The target, a nitroreductase family protein from Parabasalia: MDVLLKRRSVRMFDPNFNIPREDLEKIMTAAQNYPCSYGRQEVDFVVCTNKELLQNLSDQLHHNIPEFEHYLDNRIAELHVKQTIWCDATCVVFLVSNKTKNFHADSKEMNMGEAGMSVIAAAEALGYNTLPVLMPANPAASEFTAKALNIPKEDLGLSIALGKALPEWKDHLQEKEIKSNVKYIE

The starting design, a 94-residue minibinder: GAFNLKDDDDELFFFAAFNRFQEKVLKKFPEAKKKGLTVEELADDMKDDFEDPEEKVEYKAFAKAAKKFPGVINKKDLHKALAGAFDAVADAAQ

Predicted structure:
């Protein structure tokens, strides 16, 4: 219960913290069990711990995508991160369409959300922090991301940054407003 | 209500909405370039294409930014107009 009640997205990760490979394997084993339409498991996962690749891709997206450049410049000024897309995280899980199992035309976003939340829940349950990031799949960004990962750009979806929050991240948190409603029909 | 891009979920929602809006605009680019439209003329052609309230907010910001690019449309100017829309909506949210 605490995972769902207490987690907050982290935008200041420790750049020197590496999740142990055995824990990444536990996380991904759990995440592969995500709910999926017809049990097809239409989302695959690319786990990247290559810090140089992540830094280079982040710099490409930051400086070659006019839509994001000003926003990410402000992120540096406020948070002092060097890797701006994933906020210095040392691991990123990219969600990728599995073409051999096919998405239905309008199911891609739903399946990506379900798979993404499964990665988040598994990582948070082991005491790691997470940030879901959609920028790498943005229409202006996806070609850069696809080249870096060697996959077709139409297969890209949500990415999840994994790591450990720096202690000072708590000073940037604001109160979360719950805007959804619950109705019971008995 | 207004969202805060530093909040957990407002940023993801904002990017998802913007990505959908941007995709619709970018899909029109090849035909708009073939017709020799300006960015503003493309924006005018799309004024009724957005029923979603979030997309209408993005559209209004885009249409305003599009006025700054009077030449025949190219990808660089289109992305700059979209950047202007992104910044305007993001700034209004803070």
């Amino acid at each position: 219960m605490d995972v769902l009640l207490k987690r907050r997205s982290v935008r200041m990760f420790d750049p020197n913290f590496n999740i142990p490979r055995e824990d990444l394997e536990k996380i991904m084993t759990a995440a592969q069990n995500y709910p999926c339409s017809y049990g097809r498991q239409e989302v695959d996962f690319v786990v990247c711990t290559n810090k140089e690749l992540l830094q280079n891709l982040s710099d490409q997206l930051h400086h070659n995508i006019p839509e994001f450049e000003h926003y990410l410049d402000n992120r540096i000024a406020e948070l002092h991160v060097k890797q701006t897309i994933w906020c210095d995280a040392t691991c990123v899980v990219f969600l990728v369409s599995n073409k051999t199992k096919n998405f239905h035309a309008d199911s891609k976003e739903m399946n990506m959300g379900e798979a993404g939340m499964s990665v988040i829940a598994a990582a948070e349950a082991l005491g790691y922090n997470t940030l879901p990031v959609l920028m790498p799949a943005n229409p202006a960004a996806s070609e850069f991301t696809a080249k870096a990962l060697n996959i077709p750009k139409e297969d890209l979806g949500l990415s999840i940054a994994l790591g450990k929050a720096l202690p000072e991240w708590k000073d940037h948190l604001q109160e979360k407003e719950i805007k959804s409603n619950v109705k019971y029909i008995e | 209500g207004a969202f805060n891009l530093k909040d957990d979920d407002d940023e993801l929602f904002f990017f998802a909405a913007f990505n959908r809006f941007q995709e619709k605009v970018l899909k029109k680019f090849p035909e708009a370039k073939k017709k020799g439209l300006t960015v503003e003329e493309l924006a005018d052609d799309m004024k009724d294409d957005f029923e979603d309230p979030e997309e209408k907010v993005e559209y209004k910001a885009f249409a305003k930014a599009a006025k700054k690019f009077p030449g025949v449309i190219n990808k660089k100017d289109l992305h700059k107009a979209l950047a202007g829309a992104f910044d305007a909506v993001a700034d209004a949210a803070q």

The site combined a helical stretch of the target, from Pro66 to Arg75, with the segment from Pro132 to Pro139 and a basic loop around Arg11. The binder met it mainly with its first and fourth helices. All structures and outcomes here were computed, so every shift in binding is a prediction rather than a measurement.

The first trial, L37K, changed a binder loop leucine that had no steady contact with the target. Predicted affinity stayed about level. The lysine made no lasting contact either, and the change was not kept.

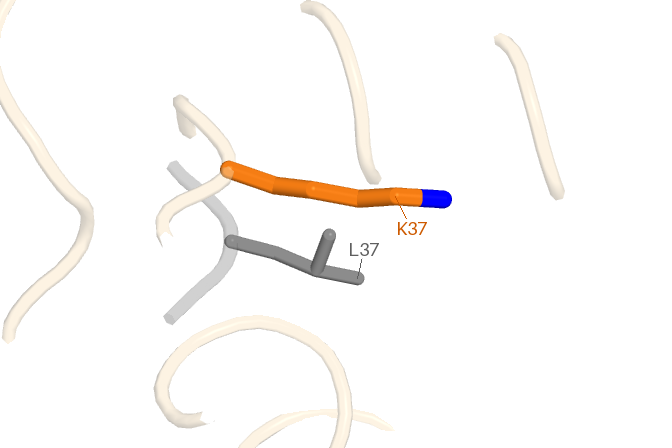
L37K, with no target residue near enough to draw; close-ups show the old side chain in gray, the new in orange and target residues in blue. Dashes in these pictures mark polar contacts in a single prediction; the description keeps to bonds found in a majority of the models.

L82K replaced a leucine in the binder's fourth helix that rested against the target's Glu67. Predicted affinity fell sharply, and the variant could not be placed on the target with confidence. Lysine beside glutamate looks attractive, but this position probably needed nonpolar packing more than an opposite charge.

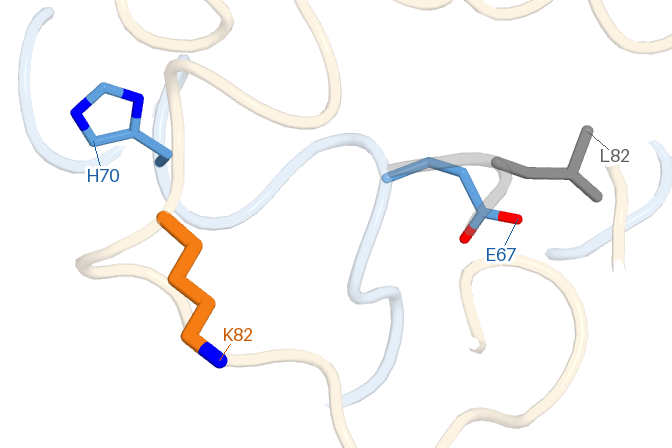
L82K, laid onto the earlier design's pose, with the target's Glu67 and His70.

Next came K6N with G84A. The binder's Lys6 only grazed the target's Arg11 and Glu78, while Gly84 had no steady partner. The pair ranked about the same as the parent sequence and was set aside. Asn6 hydrogen-bonded to the backbone of the target's His172 and lay against Leu173 and Gln174, while Ala84 stayed out of contact. New contacts need not bring a predicted gain.

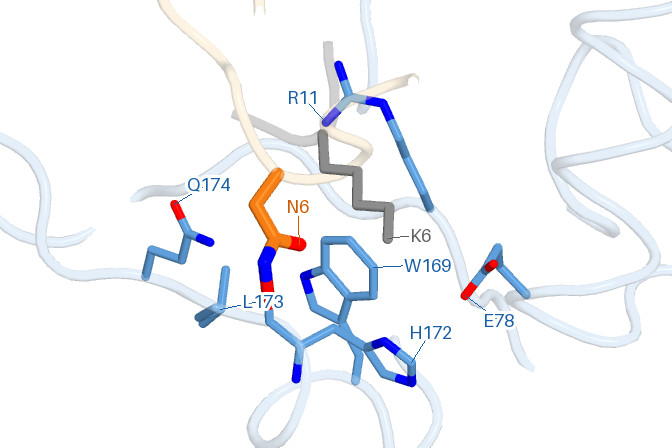
K6N with target residues including Arg11, Glu78, His172, Leu173 and Gln174.

D8P altered an aspartate in the first helix that formed a salt bridge with the target's Arg8 and hydrogen bonds with Ser9 and Arg11. Predicted affinity rose, and this became the parent sequence. Pro8 packed against the target's Ser9, Arg11 and Trp169, while the binder's Leu5 and Asp9 gained hydrogen bonds to Arg11 and Ser9, respectively. A compact, uncharged residue may have let this end of the helix settle more closely.

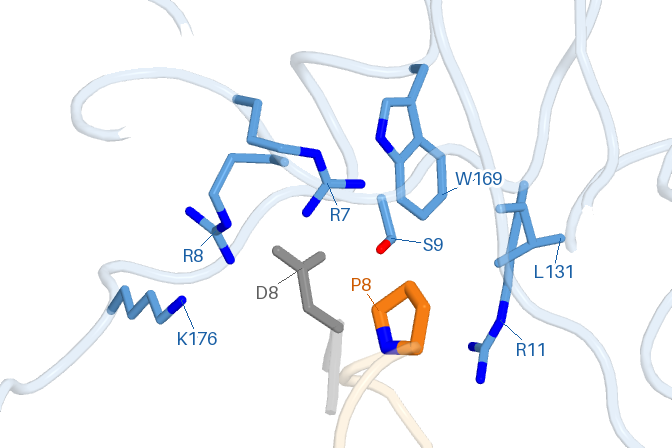
D8P with target residues including Arg8, Ser9, Arg11 and Trp169.

D10G removed a binder aspartate that, in this parent sequence, had no steady target contact. The variant underperformed badly in silico. Gly10 had no partner either, and the contacts gained and lost nearby did not clearly explain the drop. Glycine's flexibility may have destabilized the first helix.

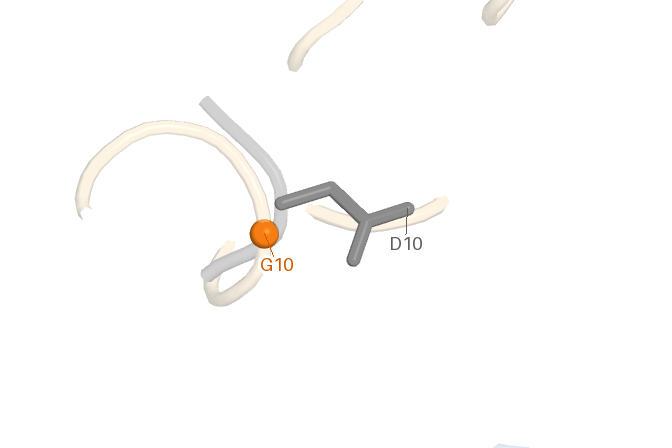
D10G, with no target residue close enough to be drawn.

The following trial combined E11D and Q22V. The binder's Glu11 formed salt bridges with the target's Arg11 and Arg75 and a hydrogen bond with Tyr71; Gln22 hydrogen-bonded to Glu67 and Asn138 and packed against Pro139. Predicted affinity decreased steeply. The shorter Asp11 kept only the bridge to Arg11, and Val22 merely brushed Asn138. Lost reach and lost hydrogen bonding were both plausible causes, but could not be separated.

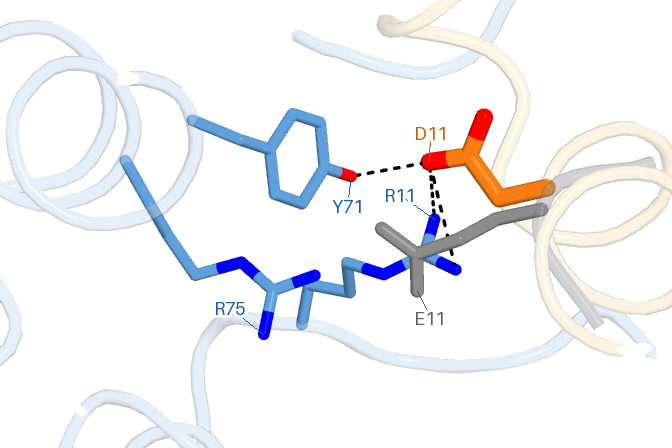
E11D with the target's Arg11, Tyr71 and Arg75.

D7E and A90I changed two binder residues at the margins: Asp7 was in faint contact with the target's Arg11 and Gln174, and Ala90 with Tyr71. This design ranked worse. Glu7 gained a salt bridge to Arg8 and Ile90 packed on Tyr71, but the binder's Leu5 lost its hold on that tyrosine. Crowding there was possible, though either change could have been responsible.

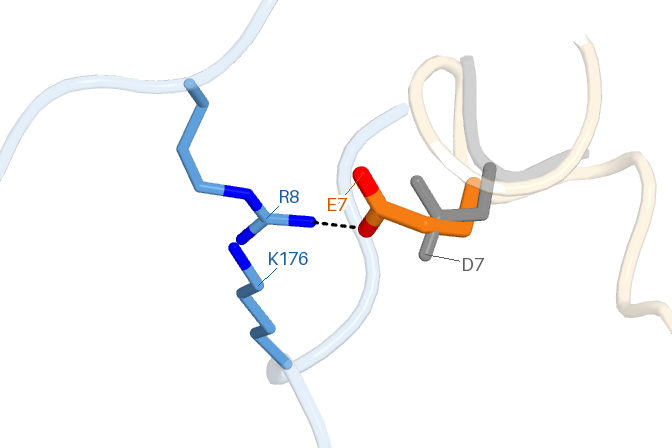
D7E with the target's Arg8 and Lys176.

D7N was then paired with H79F. Besides the lightly engaged Asp7, this replaced a binder histidine that hydrogen-bonded to and packed against the target's Glu67. Predicted affinity fell. Asn7 remained marginal, whereas Phe79 lay against Ala140 instead, and the binder's Phe18 and Leu82 also lost Glu67. Phenylalanine cannot supply that hydrogen bond, making it the likelier cause, although it was not tested alone.

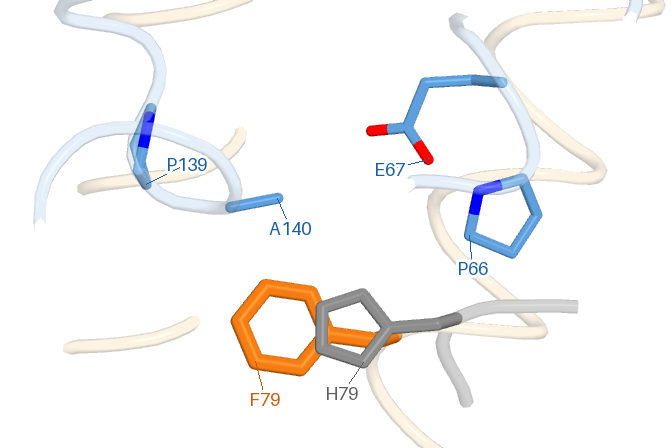
H79F with the target's Pro66, Glu67, Pro139 and Ala140.

N19D put a charge on a first-helix position that hydrogen-bonded to the target's Asn138 and packed against it and Pro139. Predicted affinity hardly moved, and the parent sequence stood. Asp19 preserved those contacts, probably because it has nearly the same shape and can still accept a hydrogen bond.

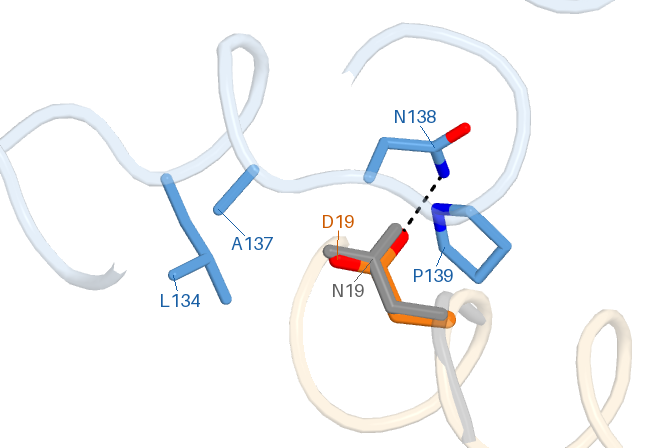
N19D with the target's Leu134, Ala137, Asn138 and Pro139.

E58F and F86M came together. The binder's Glu58, in the third helix, had no steady target contact, while Phe86 packed against the target's Glu67, Phe68 and Tyr71. The pair outperformed the parent sequence in silico, and both changes were carried forward. Met86 retained only Tyr71, which the binder's Ala90 now also packed against, and Phe58 made no lasting contact. Flexible methionine may have fitted better, or Phe58 may have helped the binder's own fold.

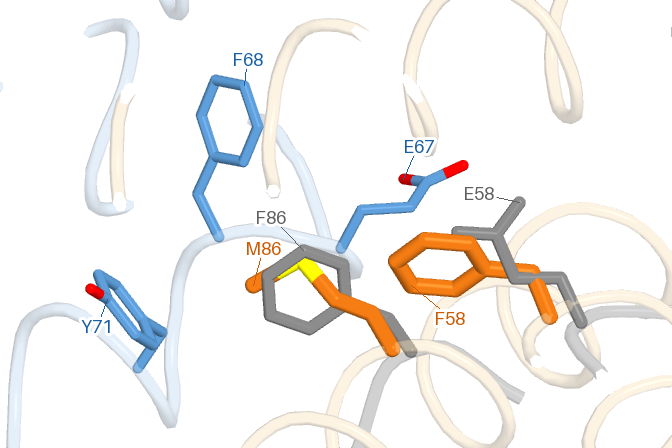
F86M and E58F, with the target's Glu67, Phe68 and Tyr71.

A83L enlarged a binder alanine lying against the target's Pro66 and Glu67. Predicted affinity decreased. Leu83 reached Ile65 and Ala140 and new polar contacts appeared elsewhere, but the binder's Phe15 lost its packing on Phe68, and Phe18 on Glu67. The extra bulk probably pushed these neighbors out of place.

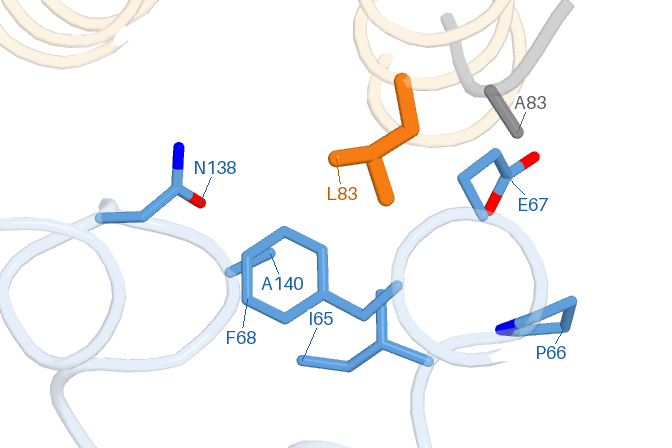
A83L with target residues including Ile65, Pro66, Glu67 and Ala140.

L37K returned, now with K75D; neither the binder's Leu37 nor its Lys75 had a steady target partner. Predicted affinity increased, and both changes entered the parent sequence. The new residues also stayed clear of the target, but the binder's Asn19 gained a hydrogen bond to the backbone of Leu134. The effect was presumably indirect. L37K alone had been neutral in an earlier background, which suggested, without proving, a role for K75D.

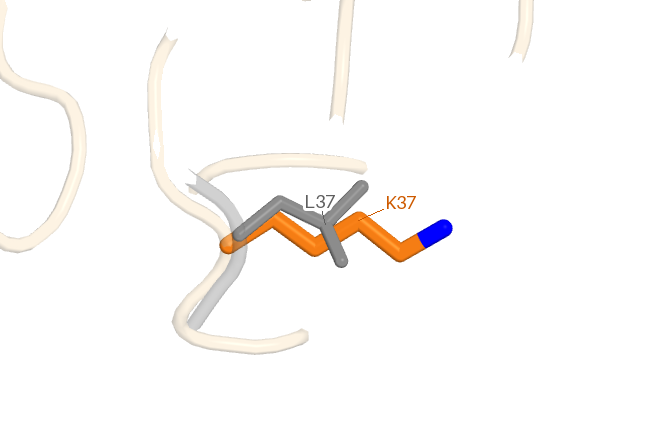
L37K, with no target residue within drawing range.

Q22E changed the binder glutamine that hydrogen-bonded to the target's Glu67 and Asn138 and touched Pro139. The variant ranked about level and was not adopted. Glu22 kept the bond to Asn138 but placed its negative charge near Glu67. Retaining the side chain's length and that bond may have been enough to make the repulsion tolerable.

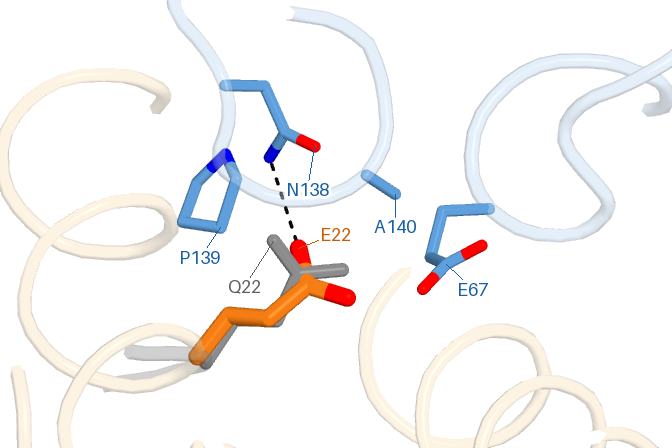
Q22E with the target's Glu67, Asn138, Pro139 and Ala140.

P8A replaced the binder proline packed against the target's Ser9, Arg11 and Trp169. Predicted affinity was essentially unchanged, so proline stayed. Ala8 kept Ser9 and Arg11 but lost Trp169, and the backbone of the binder's Asp7 gained a hydrogen bond to Arg11. The earlier benefit therefore may have come more from replacing aspartate than from proline's ring.

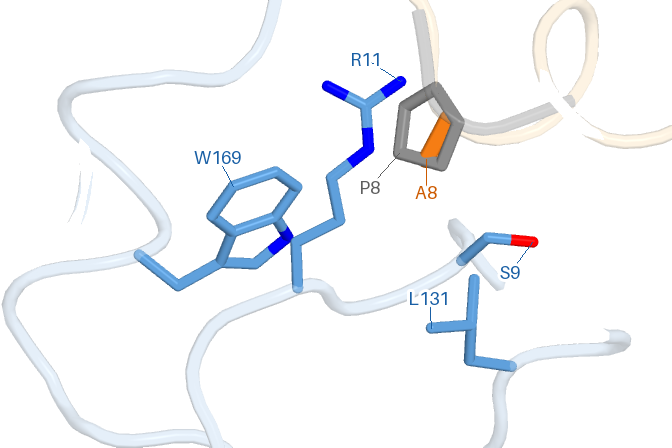
P8A with the target's Ser9, Arg11, Leu131 and Trp169.

N19I was combined with H79F. The binder's Asn19 hydrogen-bonded to the target's Asn138 and the backbone of Leu134, and His79 to Glu67. The design ranked far worse. Ile19 packed against the same loop without hydrogen bonding, while Phe79 only skimmed Pro66, Glu67 and Ala140. Nonpolar replacements probably left the target's polar groups unsatisfied, though each change's share was unknown.

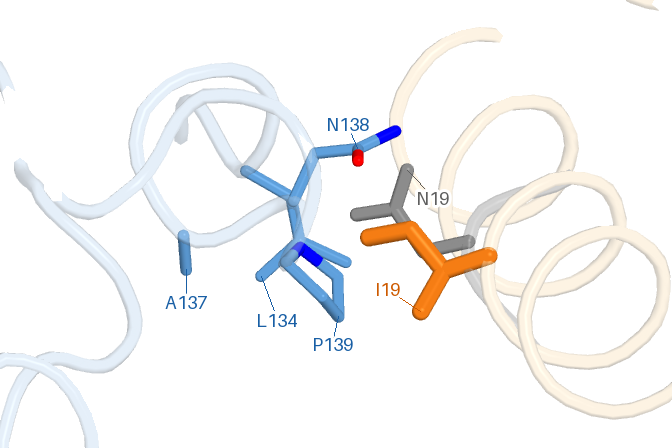
N19I with the target's Leu134, Ala137, Asn138 and Pro139.

The best design overall carried D8P, L37K, E58F, K75D and F86M. It ranked far better than the starting design, with a confidently predicted interface.

Its sequence: GAFNLKDPDDELFFFAAFNRFQEKVLKKFPEAKKKGKTVEELADDMKDDFEDPEEKVFYKAFAKAAKKFPGVINDKDLHKALAGAMDAVADAAQ

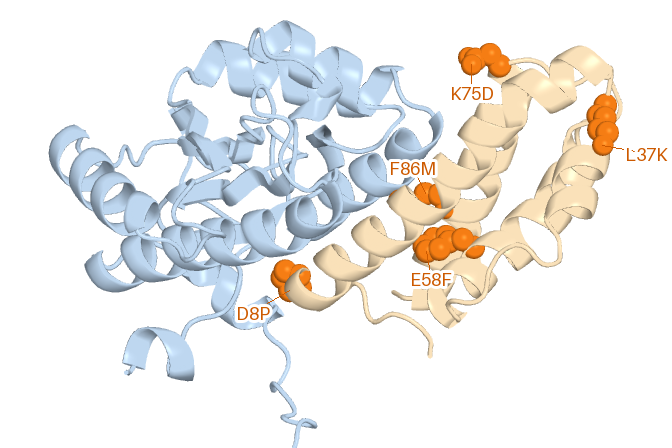
The whole final complex, with the target in pale blue, the binder in pale orange and side chains that differ from the start as orange spheres.

Taken together, the predictions favored a nonpolar center held between polar anchors. Binder Leu12 and Phe15, never varied, covered the target's Pro132, Leu134, Phe68, Tyr71 and Met135, with Met86 also on Tyr71. Beside the target's Glu67, leucine was preferred at binder position 82 and small alanine at 83. Position 8 suited a compact, uncharged residue, either proline or alanine.

On evidence partly from paired changes, the favored anchors were a long acidic Glu11 reaching the target's Arg11, Arg75 and Tyr71, hydrogen-bonding side chains at 19 and 22 for Asn138, and His79 for Glu67. The predictions argued against shortening Glu11 or making the other anchors nonpolar, and against lysine at 82, bulk at 83 and glycine at 10, even though that position made no steady contact with the target.